# Reshaping a minibinder for an archaeal exosome protein

The target is an exosome protein from the TACK group of archaea, or possibly one domain of it. The binding site spans a face of β-strands and the neighbouring loops, which a 79-residue minibinder meets with its second and third helices.

Target sequence: MGSPVQAFSATISTIIHATEDPAKVAQAIRSLLPTETPVDEKVNKAKGHHGNEIVTMVFTIRKPKFVGDFLRSIWNGLSLLDRTGVFSSLSSRVDHSGTLFLRIDKQEALGGKVRLQDTDPIKIAISFRTMSPKGYGFVDNIRRKLEEIQD

Starting binder: SIAALLRDPEIIQLIELYQQLLAKYQAVEAEEAANAGSSKKKRRKIRNERKTLAQEMDLILEELGEVVARRLEEMAAQQ

Backbone model:
């Protein structure tokens, strides 16, 4: 309530390569969501001339309560090492519009684990809006928010 | 070489997929403009579709960049 930023929208997205099972990847993404989280799911399939199929998946959480629950779940699912890495590089993970990007390991997510991974990831984008006109930037305020929600 | 990249089958596939998504994006953009006077619910639905397509396009561009980077590293290692 008094926090200077609010997480209000989130997307979870990935590319599914021809060698991967789309249903299993979708299930992995759904397993990252807190119970009964309403999402909009969009799946787009495209084929090249050689018949190889690439699938893009985008899941969107639009209600701030559920975005907040999702952020808490993901953040506390990361190991201490991964959380430390996010803090040390937070300025490179937050864009000018207040979106925090986390890239997690697609294969570990299939096994129920949340781990940072830059290659072939599940991309998580959490959009924040300012609740205060103070001069503190998004990076500092998002850092404080992440510290607040840590178990 | 740059010419070799432009003939790479994976790079070509990603460019073609990007172009397909762009065409869908442009069609939804046109639908959004045509519905500027429509209900808030309908406008929001169309805007959300356009934004989802933009996210898919970003995924494809990022993959393309990774493939290009990998090909350039492979070419440098052959010297």
């Amino acid at each position: 309530m008094g926090s200077p930023v609010q997480a209000f929208s989130a997307t979870i997205s990935t590319i599914i390569h021809a060698t991967e099972d789309p249903a299993k990847v979708a299930q992995a993404i759904r397993s990252l969501l807190p119970t009964e989280t309403p999402v909009d799911e969009k799946v787009n399939k495209a084929k090249g001339h050689h018949g190889n199929e690439i699938v893009t998946m985008v899941f969107t959480i639009r209600k701030p309560k559920f975005v907040g629950d999702f952020l808490r779940s993901i953040w506390n699912g990361l190991s201490l090492l991964d959380r430390t890495g996010v803090f040390s590089s937070l300025s490179s993970r937050v864009d000018h519009s207040g979106t925090l990007f986390l890239r997690i390991d697609k294969q570990e997510a299939l096994g129920g684990k949340v781990r940072l991974q830059d290659t072939d990831p599940i991309k998580i984008a959490i959009s924040f809006r300012t609740m205060s006109p103070k001069g503190y930037g998004f990076v500092d305020n998002i850092r404080r928010k992440l510290e607040e929600i840590q178990d | 070489s740059i010419a070799a990249l432009l003939r790479d089958p994976e790079i070509i596939q990603l460019i073609e997929l990007y172009q397909q998504l762009l065409a869908k994006y442009q069609a939804v953009e046109a639908e959004e403009a045509a519905n500027a006077g429509s209900s808030k619910k309908k406008r929001r639905k169309i805007r959300n579709e356009r934004k989802t397509l933009a996210q898919e396009m970003d995924l494809i561009l990022e993959e393309l960049g990774e493939v290009v980077a990998r090909r350039l590293e492979e070419m440098a290692a052959q010297q």

All structures and binding effects described here are computed, and none has been measured. Each round makes one replacement in the binder and compares the variant with the incumbent, the best design so far.

## Asn48Asp

In what direction, if any, would Asn48Asp move binding? Neither way; predicted binding stays about level.

On the binder's third helix, Asn48 hydrogen-bonds to target Arg62. Aspartate turns this into a salt bridge, but the extra attraction may be offset by the cost of drawing a charge away from water. The starting design remains the incumbent.

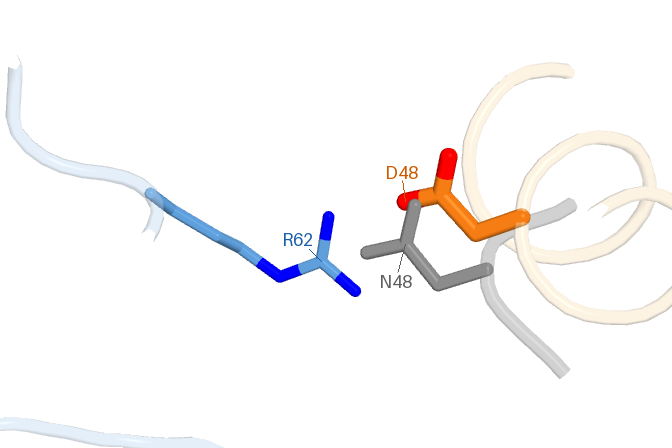
Asn48Asp beside target Arg62, with the old side chain in gray, the new one in orange and the target in blue. Throughout, dashed lines are the polar contacts of just the one model drawn; the description keeps to bonds found in a majority of the models.

## Glu56Met

Would you expect Glu56Met to destabilise the complex? No, it is predicted to be far more stable.

Glu56, on the third helix, touches target Asn44 and hydrogen-bonds to target Thr56. Methionine gives up the bond but lies across target Lys42, Val43, Asn44, Thr56 and Val58, while binder Leu21 gains contact with target Asn44. A long, flexible, nonpolar chain probably suits these strands better than a carboxylate. Met56 is carried forward.

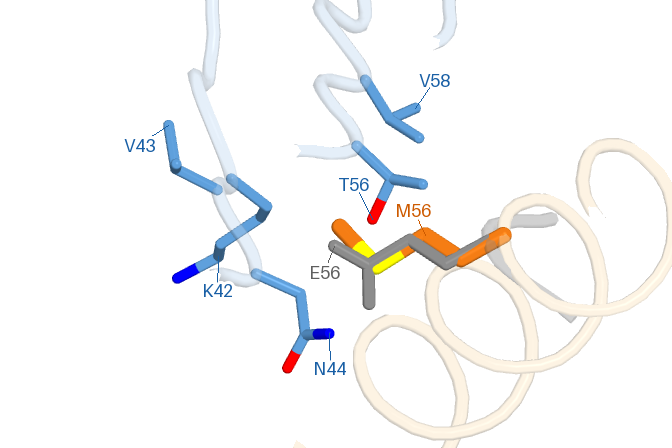
Glu56Met with target Lys42, Val43, Asn44, Thr56 and Val58.

## Gln20Glu

Does binding get worse or better with Gln20Glu? Neither, according to the prediction.

Gln20, on the binder's second helix, only grazes target Ala46 and Lys47, and glutamate just brushes Ala46. With so little contact, the new charge seems to have little to act on. The incumbent stands.

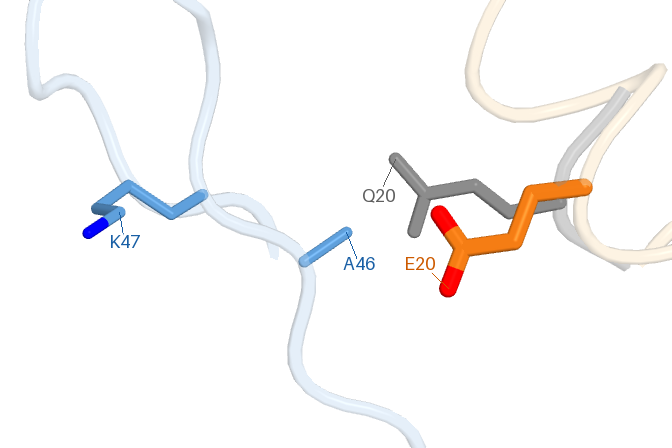
Gln20Glu with target Ala46 and Lys47.

## Gln13Ile

How would you describe the impact of Gln13Ile on binding? Negative, in the model.

From the second helix, Gln13 rests against target Gly48 and Ile54 and hydrogen-bonds to the backbone of target Asn52. Isoleucine keeps only the Ile54 contact. Its side chain cannot form hydrogen bonds, which probably loosens the hold on this loop. Isoleucine is set aside.

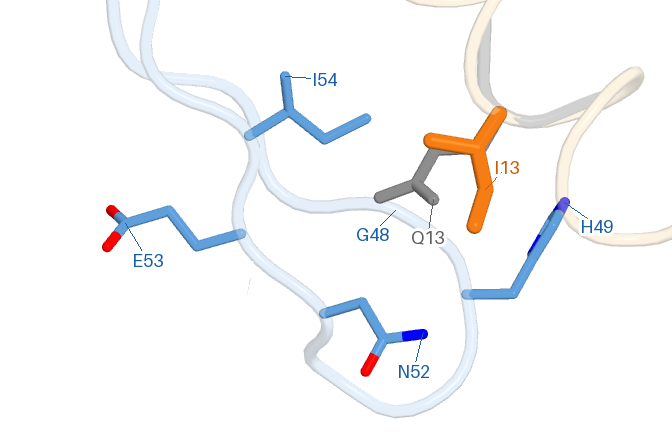
Gln13Ile with target Gly48, His49, Asn52, Glu53 and Ile54.

## Glu63Tyr

True or false: Glu63Tyr would cost the binder some of its binding. False; it is predicted to gain binding.

Glu63, on the third helix, touches target Ile15. Tyrosine keeps that contact and reaches target His17. Binder Glu66 also settles against target Thr119 and hydrogen-bonds to the backbone of target Asp120. An aromatic ring plausibly covers the isoleucine and histidine better than an acid can. Tyr63 joins the incumbent.

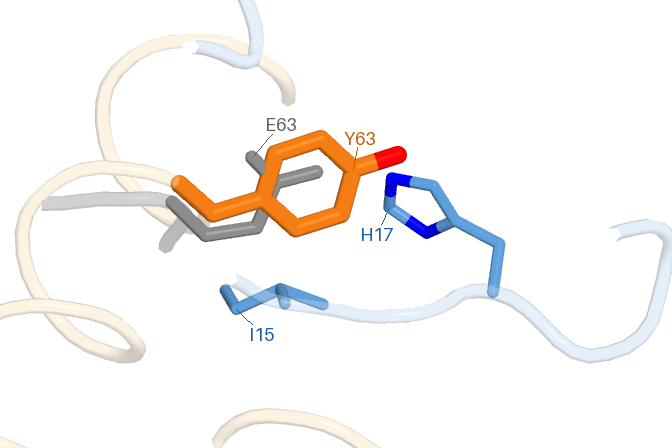
Glu63Tyr with target Ile15 and His17.

## Gln13Asn

Is binding preserved in the Gln13Asn variant? Preserved and improved, the prediction says.

Asparagine carries glutamine's amide on a shorter stem. It leaves target Ile54, but touches Gly51 and hydrogen-bonds to the backbones of Gly48 and Asn52 in the target's loop. Binder Glu16 gains contact with target Gly48 and a bond to the His49 backbone, and binder Leu17 reaches target Lys47, although binder Ile60 loses target Ile15.

Taken with the isoleucine result, this suggests that the loop favors a short hydrogen-bonding side chain. Asn13 is kept.

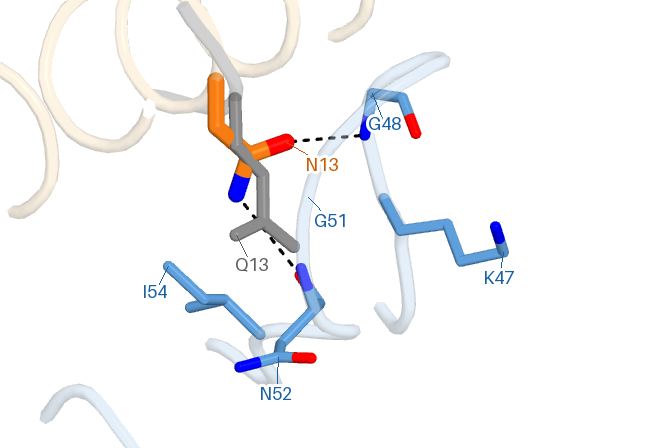
Gln13Asn with target Lys47, Gly48, Gly51, Asn52 and Ile54.

## Leu17Val

Which way, if any, would Leu17Val move binding? Upward, as computed.

On the second helix, valine meets the same target residues as leucine: Ala46, Lys47 and Ile54. The gains lie elsewhere, as binder Leu14 reaches target Ile54 and binder Ile60 recovers target Ile15. The smaller side chain may let the helices sit more snugly. Val17 is carried forward.

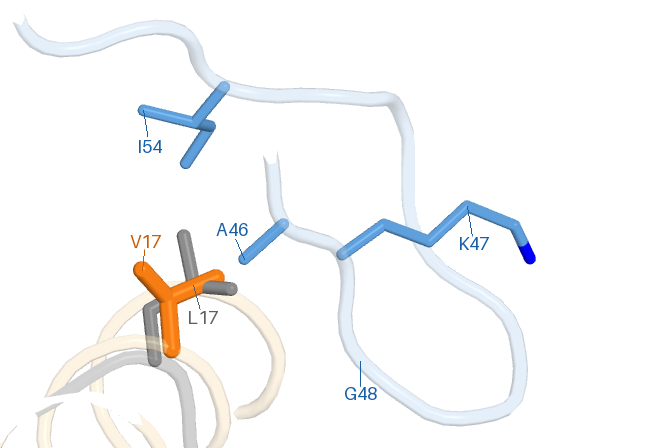
Leu17Val with target Ala46, Lys47, Gly48 and Ile54.

## Met56Val

Would you expect Met56Val to destabilise the complex? Yes, the modelled complex is likely less stable.

Valine holds on to target Asn44 and Thr56 but falls short of Lys42, Val43 and Val58. Some contacts appear elsewhere, such as binder Leu59 with target Thr56, but binder Leu21 and Lys24 lose target Asn44. This position apparently needs reach as well as nonpolar character. Methionine stays.

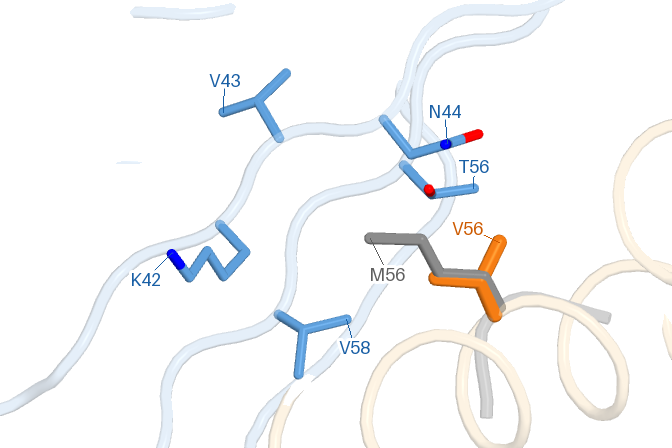
Met56Val with target Lys42, Val43, Asn44, Thr56 and Val58.

## Gln20Tyr

Can you tell whether binding gets worse or better with Gln20Tyr? Most likely neither; it is predicted to be about the same.

In the current incumbent, Gln20 hydrogen-bonds to the backbone of target Lys47. Tyrosine instead leans on target Ala46. The exchange may be even, or neither contact may matter much. The incumbent is unchanged.

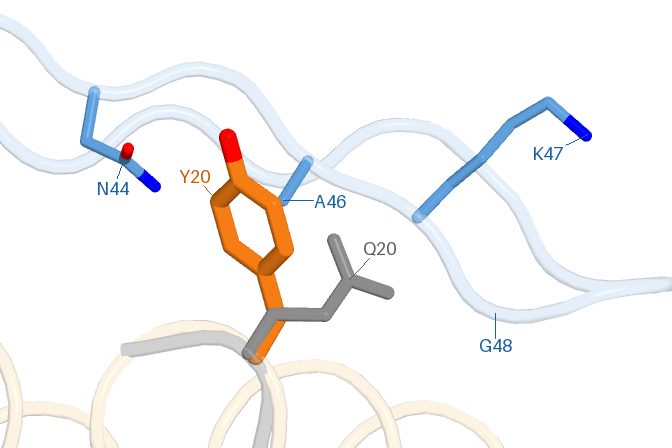
Gln20Tyr with target Asn44, Ala46, Lys47 and Gly48.

## Ile60Val

What impact does Ile60Val have on binding? A negligible one is predicted.

Ile60, on the third helix, sits against target Ile15 and Thr56. Valine, a carbon smaller, only skims them, but binder Leu59 gains contact with target Thr56 and may make up the difference. With no clear gain, isoleucine is retained.

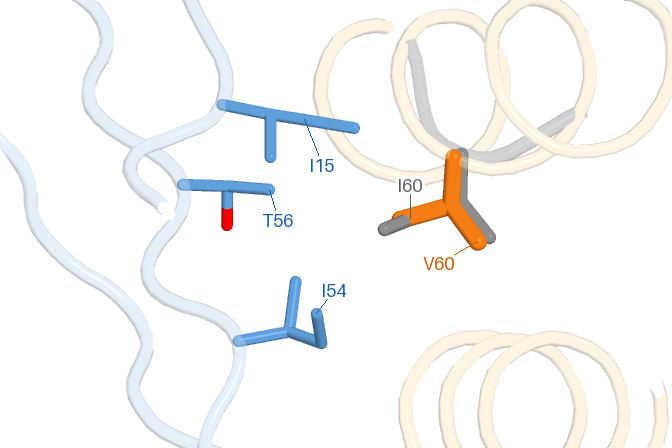
Ile60Val with target Ile15, Ile54 and Thr56.

## Ile60Trp

True or false: Ile60Trp would cost the binder some binding. True, and the predicted loss is large.

Tryptophan still touches target Ile15 but trades Thr56 for Ile54. On the neighbouring helix, binder Asn13 loses its bonds to the backbones of target Gly48 and Asn52, bonding to that of His49 instead. The bulky ring probably shifts the binder enough to disturb its fit at the loop. The variant is dropped.

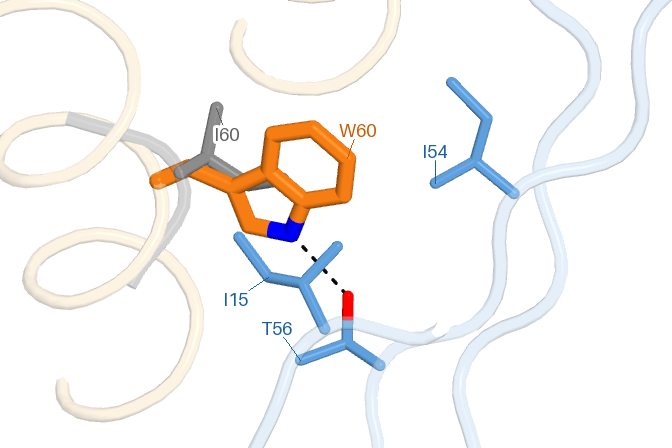
Ile60Trp with target Ile15, Ile54 and Thr56.

## Leu59Phe

Is binding preserved with Leu59Phe? No, it is predicted to be reduced.

Leu59, on the third helix, lies against target Ser13, Thr14, Ile15 and Lys123. Phenylalanine keeps these and adds target Pro121, while binder Ile60 loses target Thr56. The contacts alone do not clearly explain the decline, though a rigid ring may fit less comfortably. Leucine stays.

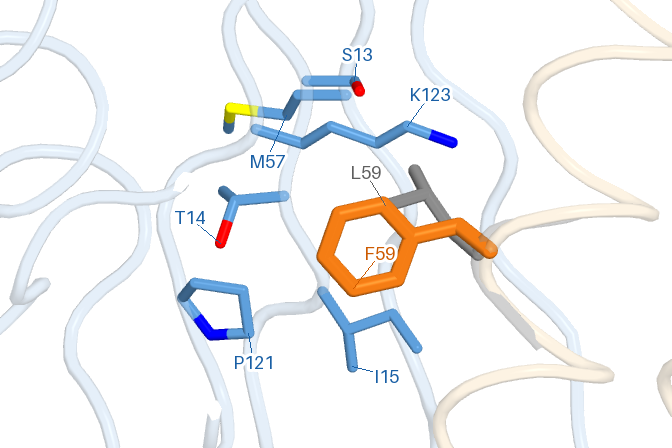
Leu59Phe with target Ser13, Thr14, Ile15, Met57, Pro121 and Lys123.

## Lys24Gln

In what direction, if any, would Lys24Gln move binding? It is expected to stay put.

Lys24, on the second helix, hydrogen-bonds to target Asn44, and glutamine does the same. The positive charge therefore seems unnecessary beside this neutral partner. The incumbent keeps its lysine.

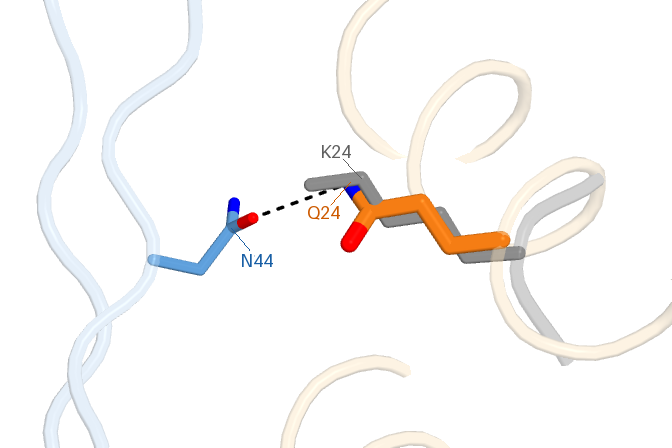
Lys24Gln with target Asn44.

## Ile60Lys

Would you expect Ile60Lys to destabilise the complex? Yes, and severely, according to the model.

Lysine hydrogen-bonds to target Thr56 but gives up isoleucine's close fit against target Ile15 and Thr56. Binder Leu21 and Lys24 also lose target Asn44, and binder Gln55 loses target Val58. The new bond probably cannot repay the cost of placing a charge in a largely nonpolar spot. Ile60 remains.

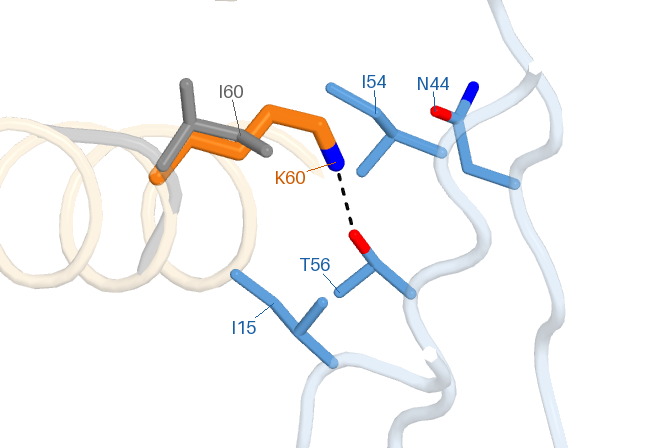
Ile60Lys with target Ile15, Asn44, Ile54 and Thr56.

## Gln20Leu

Does the Gln20Leu variant bind worse or better? Most likely neither, going by the prediction.

Leucine loses glutamine's bond to the backbone of target Lys47 and makes only glancing contact with target Ala46 and Lys47. Acidic, aromatic and aliphatic replacements all fare alike here, suggesting that the position contributes little. The incumbent stands.

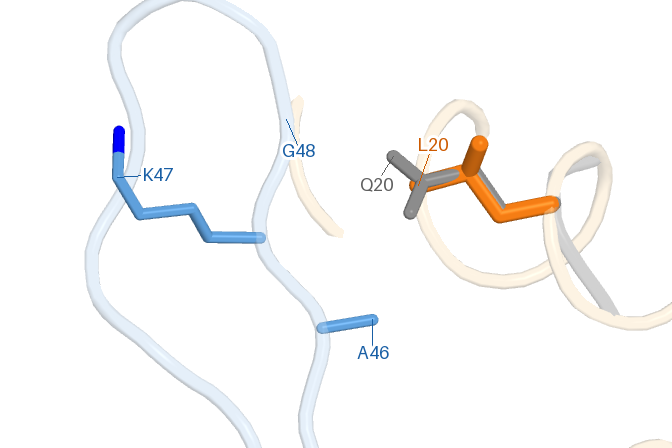
Gln20Leu with target Ala46, Lys47 and Gly48.

## Lys24Tyr

How would you describe the impact of Lys24Tyr on binding? Negligible, as modelled.

Tyrosine loses lysine's hydrogen bond to target Asn44 and finds no lasting partner on the target, while binder Leu59 picks up target Thr56. The bond appears dispensable, or its loss is offset. The replacement is not adopted.

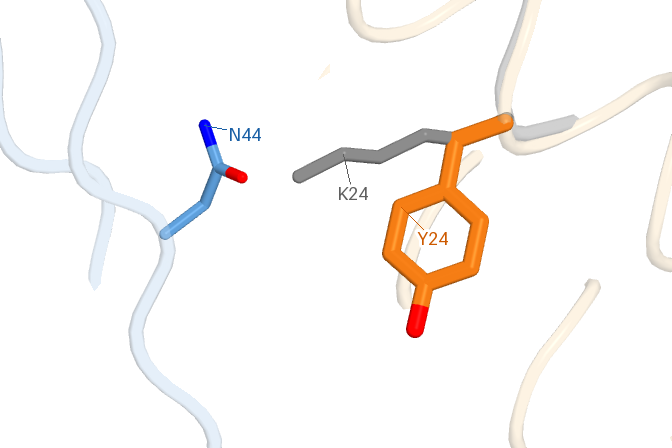
Lys24Tyr with target Asn44.

## Gln13Asn + Leu17Val + Glu56Met + Glu63Tyr

The best design of the series combines these four replacements. It is predicted to bind far better than the start, and its interface is modelled with confidence.

Final binder: SIAALLRDPEIINLIEVYQQLLAKYQAVEAEEAANAGSSKKKRRKIRNERKTLAQMMDLILEYLGEVVARRLEEMAAQQ

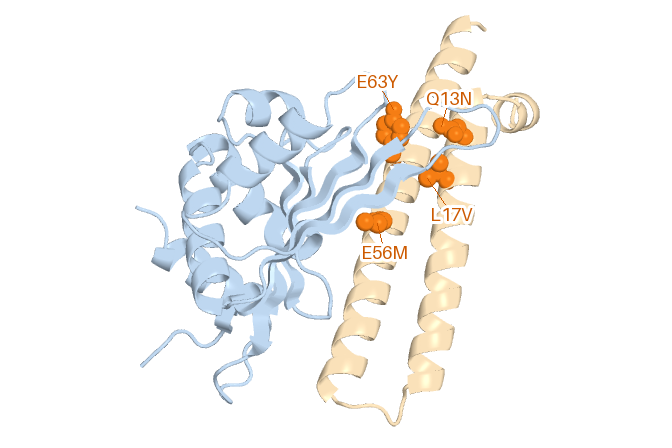
The final complex, with the target in pale blue, the binder in pale orange and the side chains that differ from the start as orange spheres.

## What this target wants from a binder

The predictions favor a well-fitted, mostly nonpolar surface on the binder's third helix. Position 56 does best with long, flexible methionine stretching across the target's strands. Around target Ile15, the preferred binder residues are leucine at 59, isoleucine or valine at 60, and tyrosine at 63, which also reaches target His17. Alongside them, binder Glu62 forms salt bridges with target Arg103 and Lys123, though no round tests their value.

On the second helix, the predictions favor compact side chains: asparagine at 13 to hydrogen-bond with the target's loop backbone, and valine at 17 beside target Ala46 and Ile54. Binder positions 20, 24 and 48 accept the replacements tried without clear benefit.

The choices to avoid, as modelled, are above all tryptophan's bulk or lysine's charge at binder position 60 and glutamate at 56. Valine at 56, phenylalanine at 59 and isoleucine at 13 are also disfavored, so nonpolar character seems to help only where the side chain's size and shape suit the site.